# Shaping a minibinder against xylose isomerase

A tyrosine on a helix of the target, xylose isomerase from Gammaproteobacteria, is the landmark of this binding site. The starting design, a helical minibinder of 76 residues, both rests against it and forms a hydrogen bond with it.

Target sequence: MITRRRFLEGSSLAALAAMSGVRSFAAGAGTGPLGLPIGVQLYTVRDVAAKDLAGTLAKLQAIGYREVETAGFYGKSGQEMRKILADHGMTAPSAHSSMGEIQKNMQKLVDDAAAVGAKYFVCAFPALPGNKPMSASIAKDITLDDWKWNAEQLNKLGEMAKKAGLQAGYHNHNMEFRKFDGVTAFDHLLKLTDPKLVTIELDLGWVVTAGLDPAKYIKQHADRISLLHVKDVRKDAVLAVDEIKAQTVEVGRGKIDWQSVFAACDPKHLKHYFVEQENFTGPTVDAVRASFEYLSTLKS

Starting binder sequence: SDEEEKEALIEKLEIIDKGFEQGWSNYQRARDLSEVLERLVELGEHPDELREMIREVDADPDAARDIVKRALRLLR

Folding the sequences together gives this model.
Amino acid sequence: MITRRRFLEGSSLAALAAMSGVRSFAAGAGTGPLGLPIGVQLYTVRDVAAKDLAGTLAKLQAIGYREVETAGFYGKSGQEMRKILADHGMTAPSAHSSMGEIQKNMQKLVDDAAAVGAKYFVCAFPALPGNKPMSASIAKDITLDDWKWNAEQLNKLGEMAKKAGLQAGYHNHNMEFRKFDGVTAFDHLLKLTDPKLVTIELDLGWVVTAGLDPAKYIKQHADRISLLHVKDVRKDAVLAVDEIKAQTVEVGRGKIDWQSVFAACDPKHLKHYFVEQENFTGPTVDAVRASFEYLSTLKS
Amino acid sequence: SDEEEKEALIEKLEIIDKGFEQGWSNYQRARDLSEVLERLVELGEHPDELREMIREVDADPDAARDIVKRALRLLR
């Protein structure tokens, strides 16, 4: 038995004030650290979303999620995707693609991201020049020149995204922290991309997998980071920069000190963050519920 | 049971196959596919054929679309 009063108290956002505090539970529902909505990268629940997108969105809405990051549109146009999200009380402030897809369809992908209502269009994986295939050993085989080429393509994406009213971004894995003569690929990307054209979506799980201190890294680059992937890793995760292997758990059950991570962020620059998880011991919806609940109680 | 797990893994292959239509990146599809095939090999399903498919997708993630269809034909 859940009363209206109990529901509002359970959201920690009190029934403030239905109208003067205006739909009080809705105004505060789904809010986490820094007073921002708790989002989810839809790839996390791809198993159920592929079967029933609307049903999956209803479950995410019931948990309290109000923002998603897209990973493809499930065969829908950007406008259709925007509508189904809105029908479940959701927006998509960010849309993922990869450099390989961007090289094939940049204008269409940017237009689709604009149509879904995104503010950020994020490149989540590099490509090799000349459409060369990437093997499973890409983290070992990608060269500094390949990274410099990707930086150039990111600036081109940034110009096109800007024309569509979007901010282009880049999402890291662990391989970007491999060094070339003492300088990481990520440092090269930061130097070679225009900060006005290309922002960062920093994936904290991959930062930790690369052996870096996530809060320290955020503080060093806070004015470049607009988005986070809130990805936690097992306490016994193996550190690497030359193999891309996910070692994820529910947010709050791993080794990342999330209080310190959010304290290191610049609230002027950080705009959104999204739960992501790639490894599961049970249903994916249960995993994102646990992560949401942890983030809801986390002090900012 | 092993049979229930096999059927769940076949469902995962169908989800991966559909992901090509849904705009998922080729790299992530290849990683998901390799993991499913590895588990099917552990269950004893067509191990020589599936091991070769794992090697193929690991060498060329862009082959994942063809490989998932080959695996489904073999398992169905």
């Amino acid at each position: 038995m859940i009363t209206r009063r109990r529901f509002l108290e359970g959201s920690s956002l009190a029934a403030l004030a239905a109208m003067s505090g205006v739909r009080s539970f809705a105004a505060g529902a789904g809010t986490g650290p820094l007073g921002l909505p708790i989002g989810v990268q839809l790839y996390t629940v791809r198993d159920v979303a592929a079967k029933d997108l609307a049903g999956t969105l209803a479950k995410l809405q019931a948990i309290g999620y109000r923002e998603v990051e897209t990973a493809g549109f499930y065969g829908k146009s950007g406008q259709e995707m925007r509508k189904i999200l809105a029908d479940h009380g959701m927006t998509a402030p960010s849309a993922h693609s990869s450099m390989g897809e961007i090289q094939k369809n940049m204008q269409k992908l940017v237009d689709d991201a604009a149509a879904v209502g995104a503010k950020y269009f994020v490149c989540a994986f590099p490509a090799l020049p000349g459409n060369k295939p990437m093997s499973a050993s890409i983290a070992k085989d990608i060269t500094l020149d390949d990274w410099k080429w990707n930086a150039e393509q990111l600036n081109k994406l940034g110009e096109m995204a800007k024309k569509a009213g979007l901010q282009a971004g880049y999402h890291n894995h662990n391989m970007e922290f491999r060094k070339f003569d003492g300088v990481t690929a990520f440092d090269h990307l930061l130097k070679l991309t225009d900060p006005k054209l290309v922002t960062i979506e920093l994936d904290l799980g991959w930062v930790v997998t690369a052996g870096l201190d996530p809060a320290k890294y955020i503080k060093q680059h806070a004015d470049r980071i607009s988005l986070l992937h809130v990805k936690d890793v097992r306490k016994d995760a193996v550190l690497a920069v030359d193999e891309i292997k996910a070692q994820t758990v529910e947010v709050g059950r791993g080794k990342i000190d999330w209080q310190s991570v959010f304290a290191a962020c610049d609230p002027k620059h950080l705009k959104h963050y999204f739960v992501e998880q790639e490894n599961f011991t049970g249903p994916t919806v249960d995993a994102v519920r646990a992560s949401f609940e942890y983030l809801s109680t986390l002090k900012s | 049971s092993d049979e229930e797990e096999k059927e769940a893994l076949i469902e995962k292959l169908e989800i991966i196959d559909k992901g090509f239509e849904q705009g998922w990146s080729n790299y992530q599809r290849a990683r998901d596919l390799s993991e499913v095939l590895e588990r099917l090999v552990e269950l004893g399903e067509h191990p020589d054929e599936l091991r070769e498919m794992i090697r193929e997708v690991d060498a060329d993630p862009d082959a994942a679309r063809d490989i998932v269809k080959r695996a489904l034909r073999l398992l169905r």

All structures and effects described here come from computation, with no experiment behind them.

The tyrosine is target Y43, met by binder W24, Q28 and D32. Nearby, the binder's first helix runs past target D47, A50, K51 and Y74, while its third and fourth helices reach a target loop at M134 to A136. Each variant is made from the best design so far and compared with it, and substitution positions always refer to the binder.

## The first helix

The first variant changes E to A at position 21, and it ranks lower than the starting design. Both side chains only graze target G75, so the contacts do not explain the loss. E21 stays.

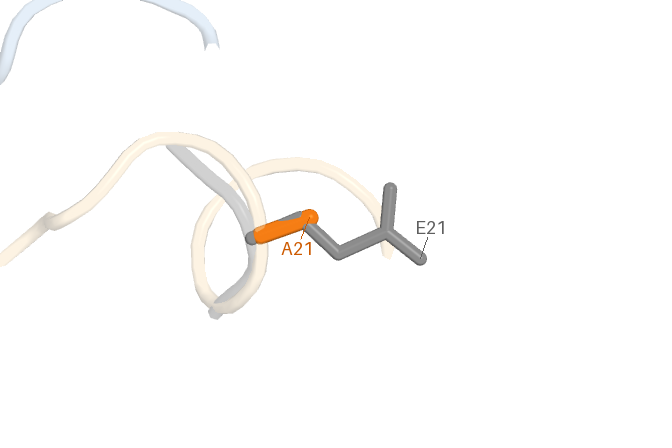
E to A at position 21, with the old side chain gray and the new one orange; target residues, blue in other close-ups, are too distant to be drawn. Throughout, dashed lines are the polar contacts of just the one model drawn; only those that persist from model to model count as bonds in the text.

Substituting K to E at position 18 is predicted to impair binding severely. Binder K18 has only a glancing contact with target A50, yet with glutamate there the binder cannot be placed reliably. The charge reversal may disturb the helix or its electrostatic fit to the target, though the contacts establish neither. K18 is retained.

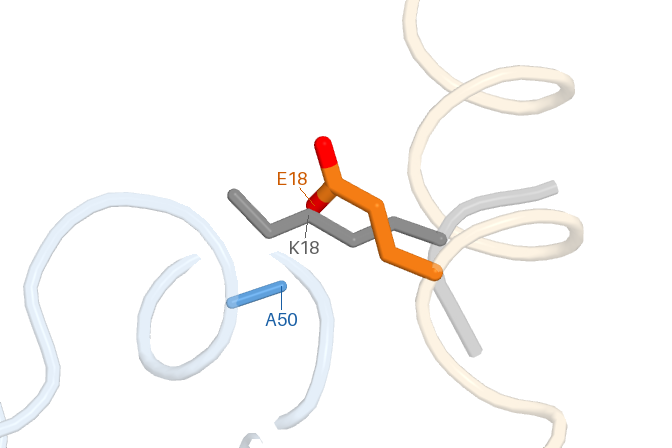
K to E at position 18, beside target A50.

## The second helix and the target's methionine loop

With D to F at position 58, predicted binding is essentially unchanged. In the third helix, binder D58 lies against target A136 and shares a backbone hydrogen bond with it. Phenylalanine covers target S135 as well as A136, but the hydrogen bond disappears, as does the contact between binder P61 and target M134. Gains and losses plausibly cancel, and the starting design remains the best so far.

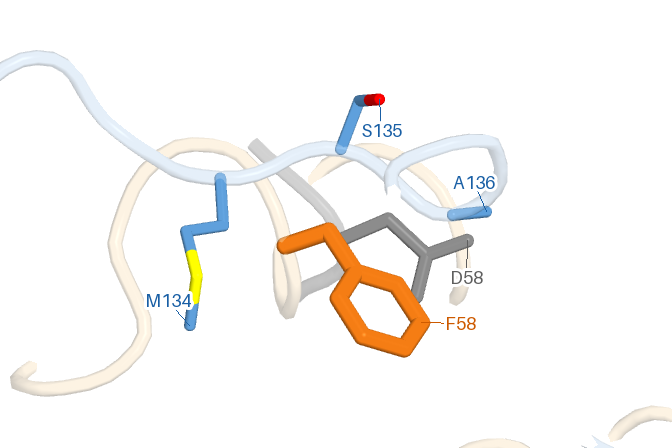
D to F at position 58, with the old binder laid onto the new pose near target M134, S135 and A136.

The next variant combines E to K at position 21, Y to R at position 27 and A to V at position 59, and computed binding goes down sharply. Beforehand, binder Y27 rests on target F125, while binder E21 and A59 merely brush target G75 and S135, respectively. Afterward, no dependable binding arrangement emerges. Replacing an aromatic partner of F125 with a charged one is a plausible cause, but the three effects cannot be separated. None is kept.

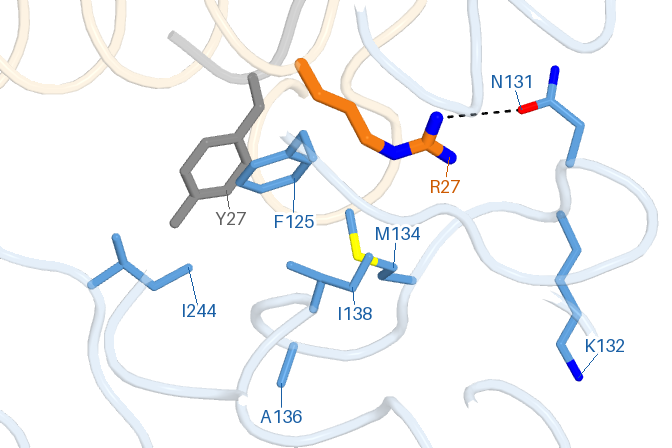
Y to R at position 27, among target residues including F125, M134, I138 and I244.

Together, I to T at position 15, Q to R at position 28 and D to F at position 58 are predicted to improve binding. The smaller T15 loosens the first helix's contact with target D47 and A50, while binder F58 spreads across target M134 to A136. In the second helix, Q28 simply leaned on target Y43. R28 keeps that contact and adds a backbone hydrogen bond to Y43, a hydrogen bond to target H96 and a salt bridge with target E276.

Elsewhere, binder N26 engages target E101 and binder Y27 reaches target A124, while binder P61 leaves target M134. Arginine's length and positive charge look well suited to reaching E276, although this variant alone cannot assign credit. All three substitutions are carried forward.

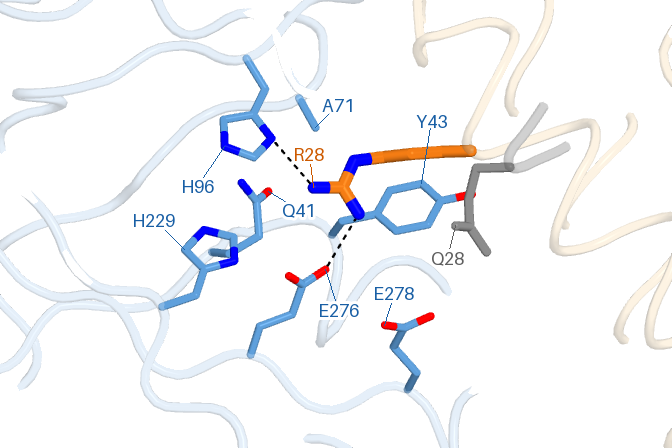
Q to R at position 28, with target residues including Y43, H96, E276 and E278.

A variant with R to P at position 28, E to P at position 35 and P to L at position 61 ranks far lower. Binder R28 had engaged target Y43, H96 and E276, binder E35 sat near the similarly charged target E278, and binder P61 had no consistent partner. The altered binder has no trustworthy placement. Proline lacks the backbone hydrogen that helical bonding needs, so two of them probably distort the second helix. The variant is dropped.

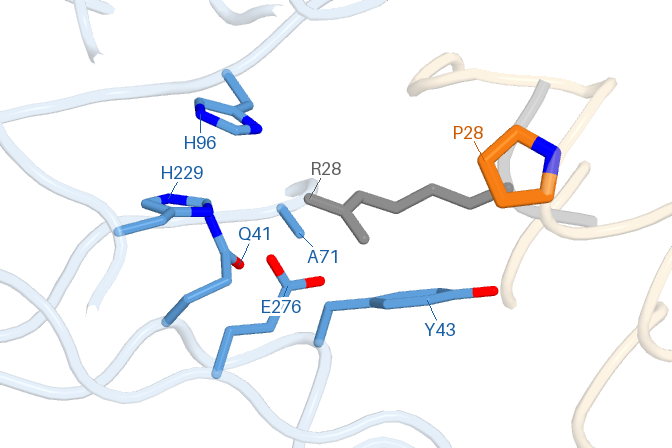
R to P at position 28, with target residues including Y43, H96 and E276.

Predicted binding is reduced by the combination of W to F at position 24, R to Q at position 28 and F to E at position 58. In the loop before the second helix, F24 keeps tryptophan's contacts with target Y43, R46 and Y74 but trades target A50 for A71. Binder Q28 holds on to Y43 while losing target H96 and E276, and binder E58 only skims the methionine loop.

Binder N26 also lets go of target E101, and binder Y27 of target A124. Binder K12 gains a salt bridge with target D47, but both it and binder R29 now sit near the positive target R46. Several of these changes could contribute, and the best design so far stands.

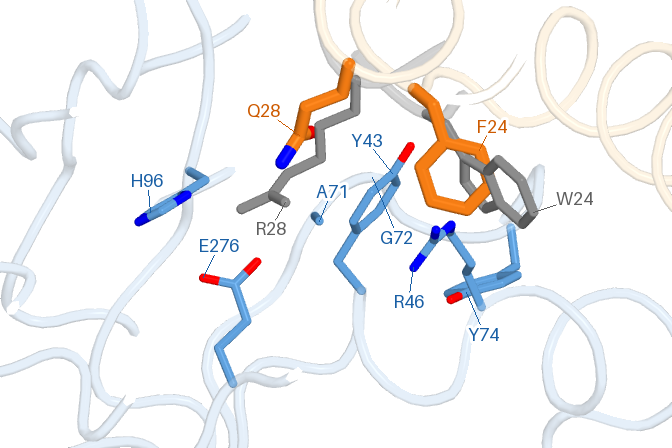
W to F at position 24 and R to Q at position 28, with target residues including Y43, R46, Y74 and E276.

Changing R to N at position 31 sends computed binding steeply down. From the second helix, R31 forms a hydrogen bond with target H173 and a salt bridge with target E278. With asparagine, the complex is no longer modelled with confidence. A short, neutral side chain presumably can neither span the gap nor answer the charge, and R31 stays.

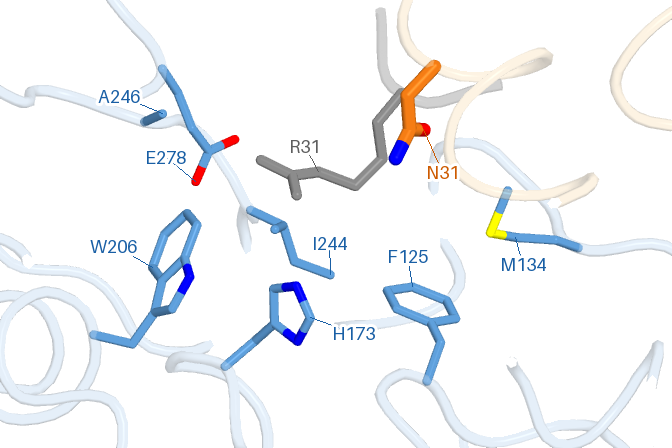
R to N at position 31, with target residues including H173, W206 and E278.

On its own, R to Q at position 28 is predicted to impair binding greatly. Glutamine still touches target Y43 but loses the hydrogen bonds and the salt bridge with target E276. Binder W24 and D32 also stop packing against Y43, and W24 leaves target A50. This suggests that R28, which is retained, helps seat its neighbors. The same substitution cost less alongside changes at positions 24 and 58, a reminder that effects need not add up.

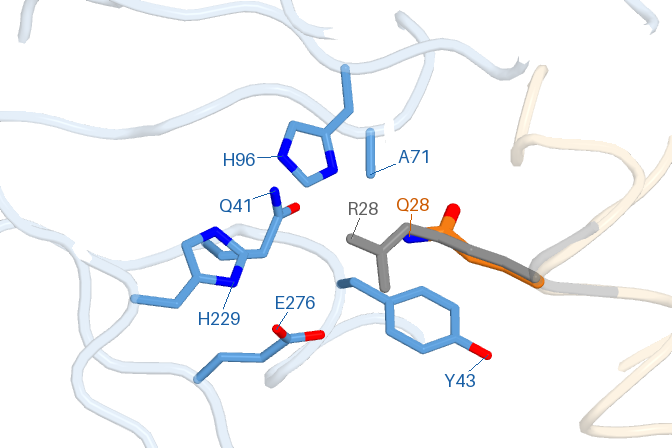
R to Q at position 28, with target residues including Q41, Y43, H96 and E276.

After F to L at position 58, the design ranks lower. Phenylalanine lay along target M134, S135 and A136, whereas leucine hardly reaches the loop. Packing is also lost between binder W24 and target A50, and between binder N26 and target E101. Since aspartate matched phenylalanine in the starting design, close contact with the loop seems to matter more than hydrophobicity alone. F58 remains.

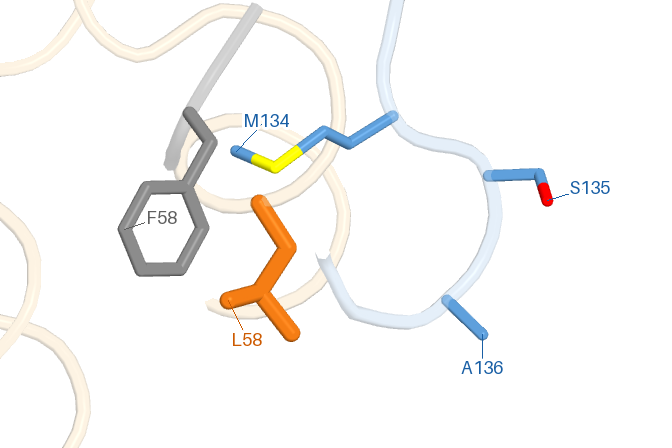
F to L at position 58, beside target M134, S135 and A136.

## Around the loop between the first two helices

With S to I at position 25, computed binding goes up. Serine made only faint contact with target A71 and E101, while isoleucine nestles against target A71, H96 and S97. The branched, nonpolar side chain probably fills space that serine left open. That apparently outweighs losing the contact of binder W24 with target A50 and the hydrogen bond of binder R28 with H96. I25 joins the best design so far.

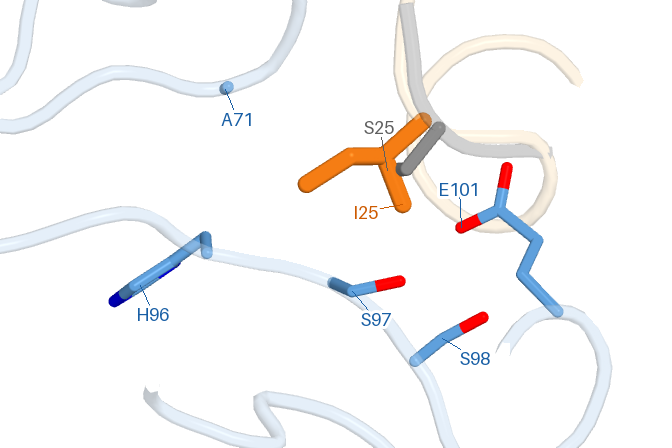
S to I at position 25, with target A71, H96, S97, S98 and E101.

Combining E to F at position 21, Q to S at position 22 and P to R at position 61 strongly reduces predicted binding. Binder E21 and P61 were only marginally in touch with target G75 and K104, respectively. Binder Q22, however, lay against target A50 and Y74 and formed hydrogen bonds with the backbone of A50, Y74 and G75. The variant's position on the target is uncertain. Shortening Q22 is a reasonable suspect, but it is not isolated here, and all three substitutions are discarded.

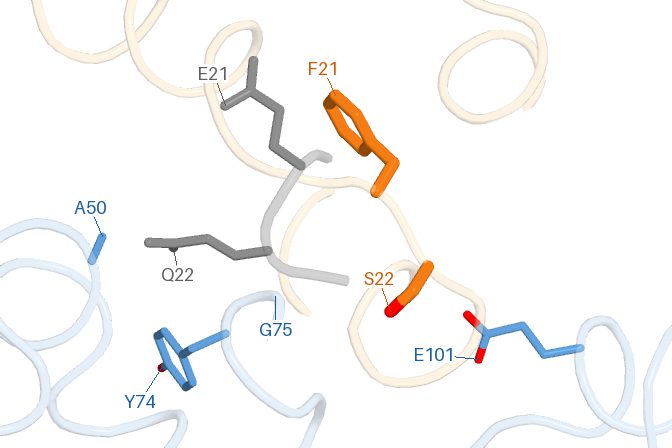
Q to S at position 22 and E to F at position 21, with the variant laid onto the earlier design's pose near target A50, Y74, G75 and E101.

Substituting Y to F at position 27 is predicted to improve binding. Early in the second helix, tyrosine touched target F125 and H173. Phenylalanine keeps both and adds target S98 and A124. Removing the hydroxyl likely lets the ring settle more snugly among these residues, and F27 is carried forward.

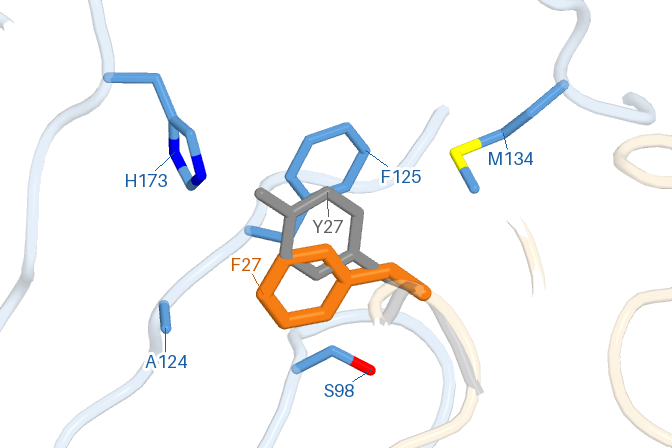
Y to F at position 27, with target S98, A124, F125, M134 and H173.

The variant with Q to W at position 22 ranks much lower. Tryptophan preserves the packing against target A50 and Y74 and the backbone pairing with Y74, but loses the hydrogen bonds to target A50 and G75. Hydrogen bonds from binder N26 to target S98 and from binder R28 to target Y43 vanish too. The bulky ring may nudge this whole segment out of place, and Q22 is kept.

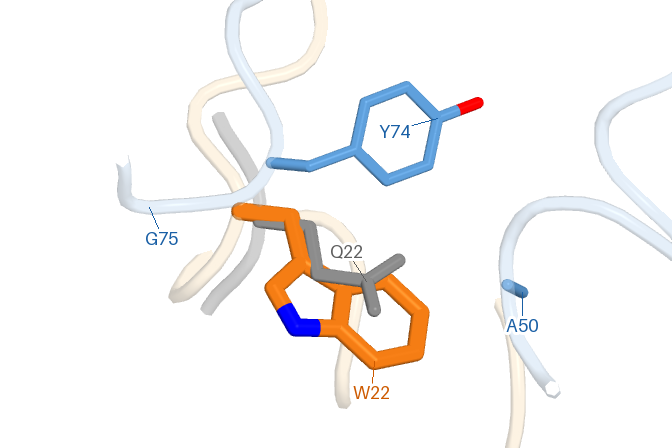
Q to W at position 22, beside target A50, Y74 and G75.

## The whole interface

The overall best design carries I to T at position 15, S to I at position 25, Y to F at position 27, Q to R at position 28 and D to F at position 58. It ranks far higher than the start, and its interface is predicted with confidence.

Final binder sequence: SDEEEKEALIEKLETIDKGFEQGWINFRRARDLSEVLERLVELGEHPDELREMIREVFADPDAARDIVKRALRLLR

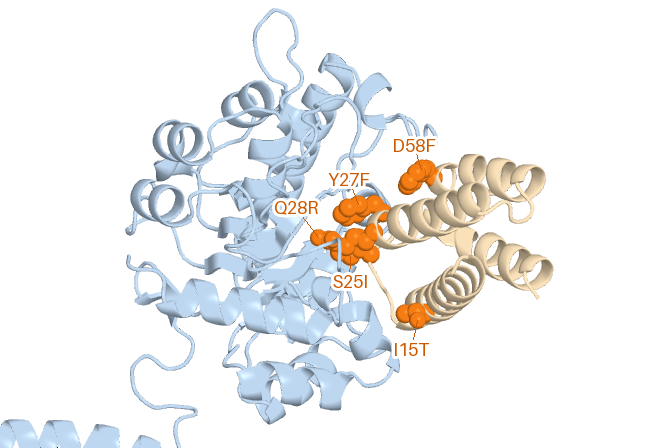
The final complex, with the target pale blue, the binder pale orange and the side chains that differ from the start as orange spheres.

The predictions favor an interface carried by binder positions 22 to 32. They call for long, positive side chains at 28 and 31, facing target E276 and E278. They prefer nonpolar packing from isoleucine at 25, near target H96, and phenylalanine at 27, beside target F125, along with glutamine at 22 to bond with the target's backbone. Binder W24 and D32 meet target Y43 and R46, although neither is tested alone. Farther along, phenylalanine at 58 suits the methionine loop better than leucine does.

The predictions argue against shorter, neutral replacements for either arginine, against tryptophan at 22, and probably against prolines in the second helix. They also favor keeping binder K18 and E21, even though these residues scarcely touch the target.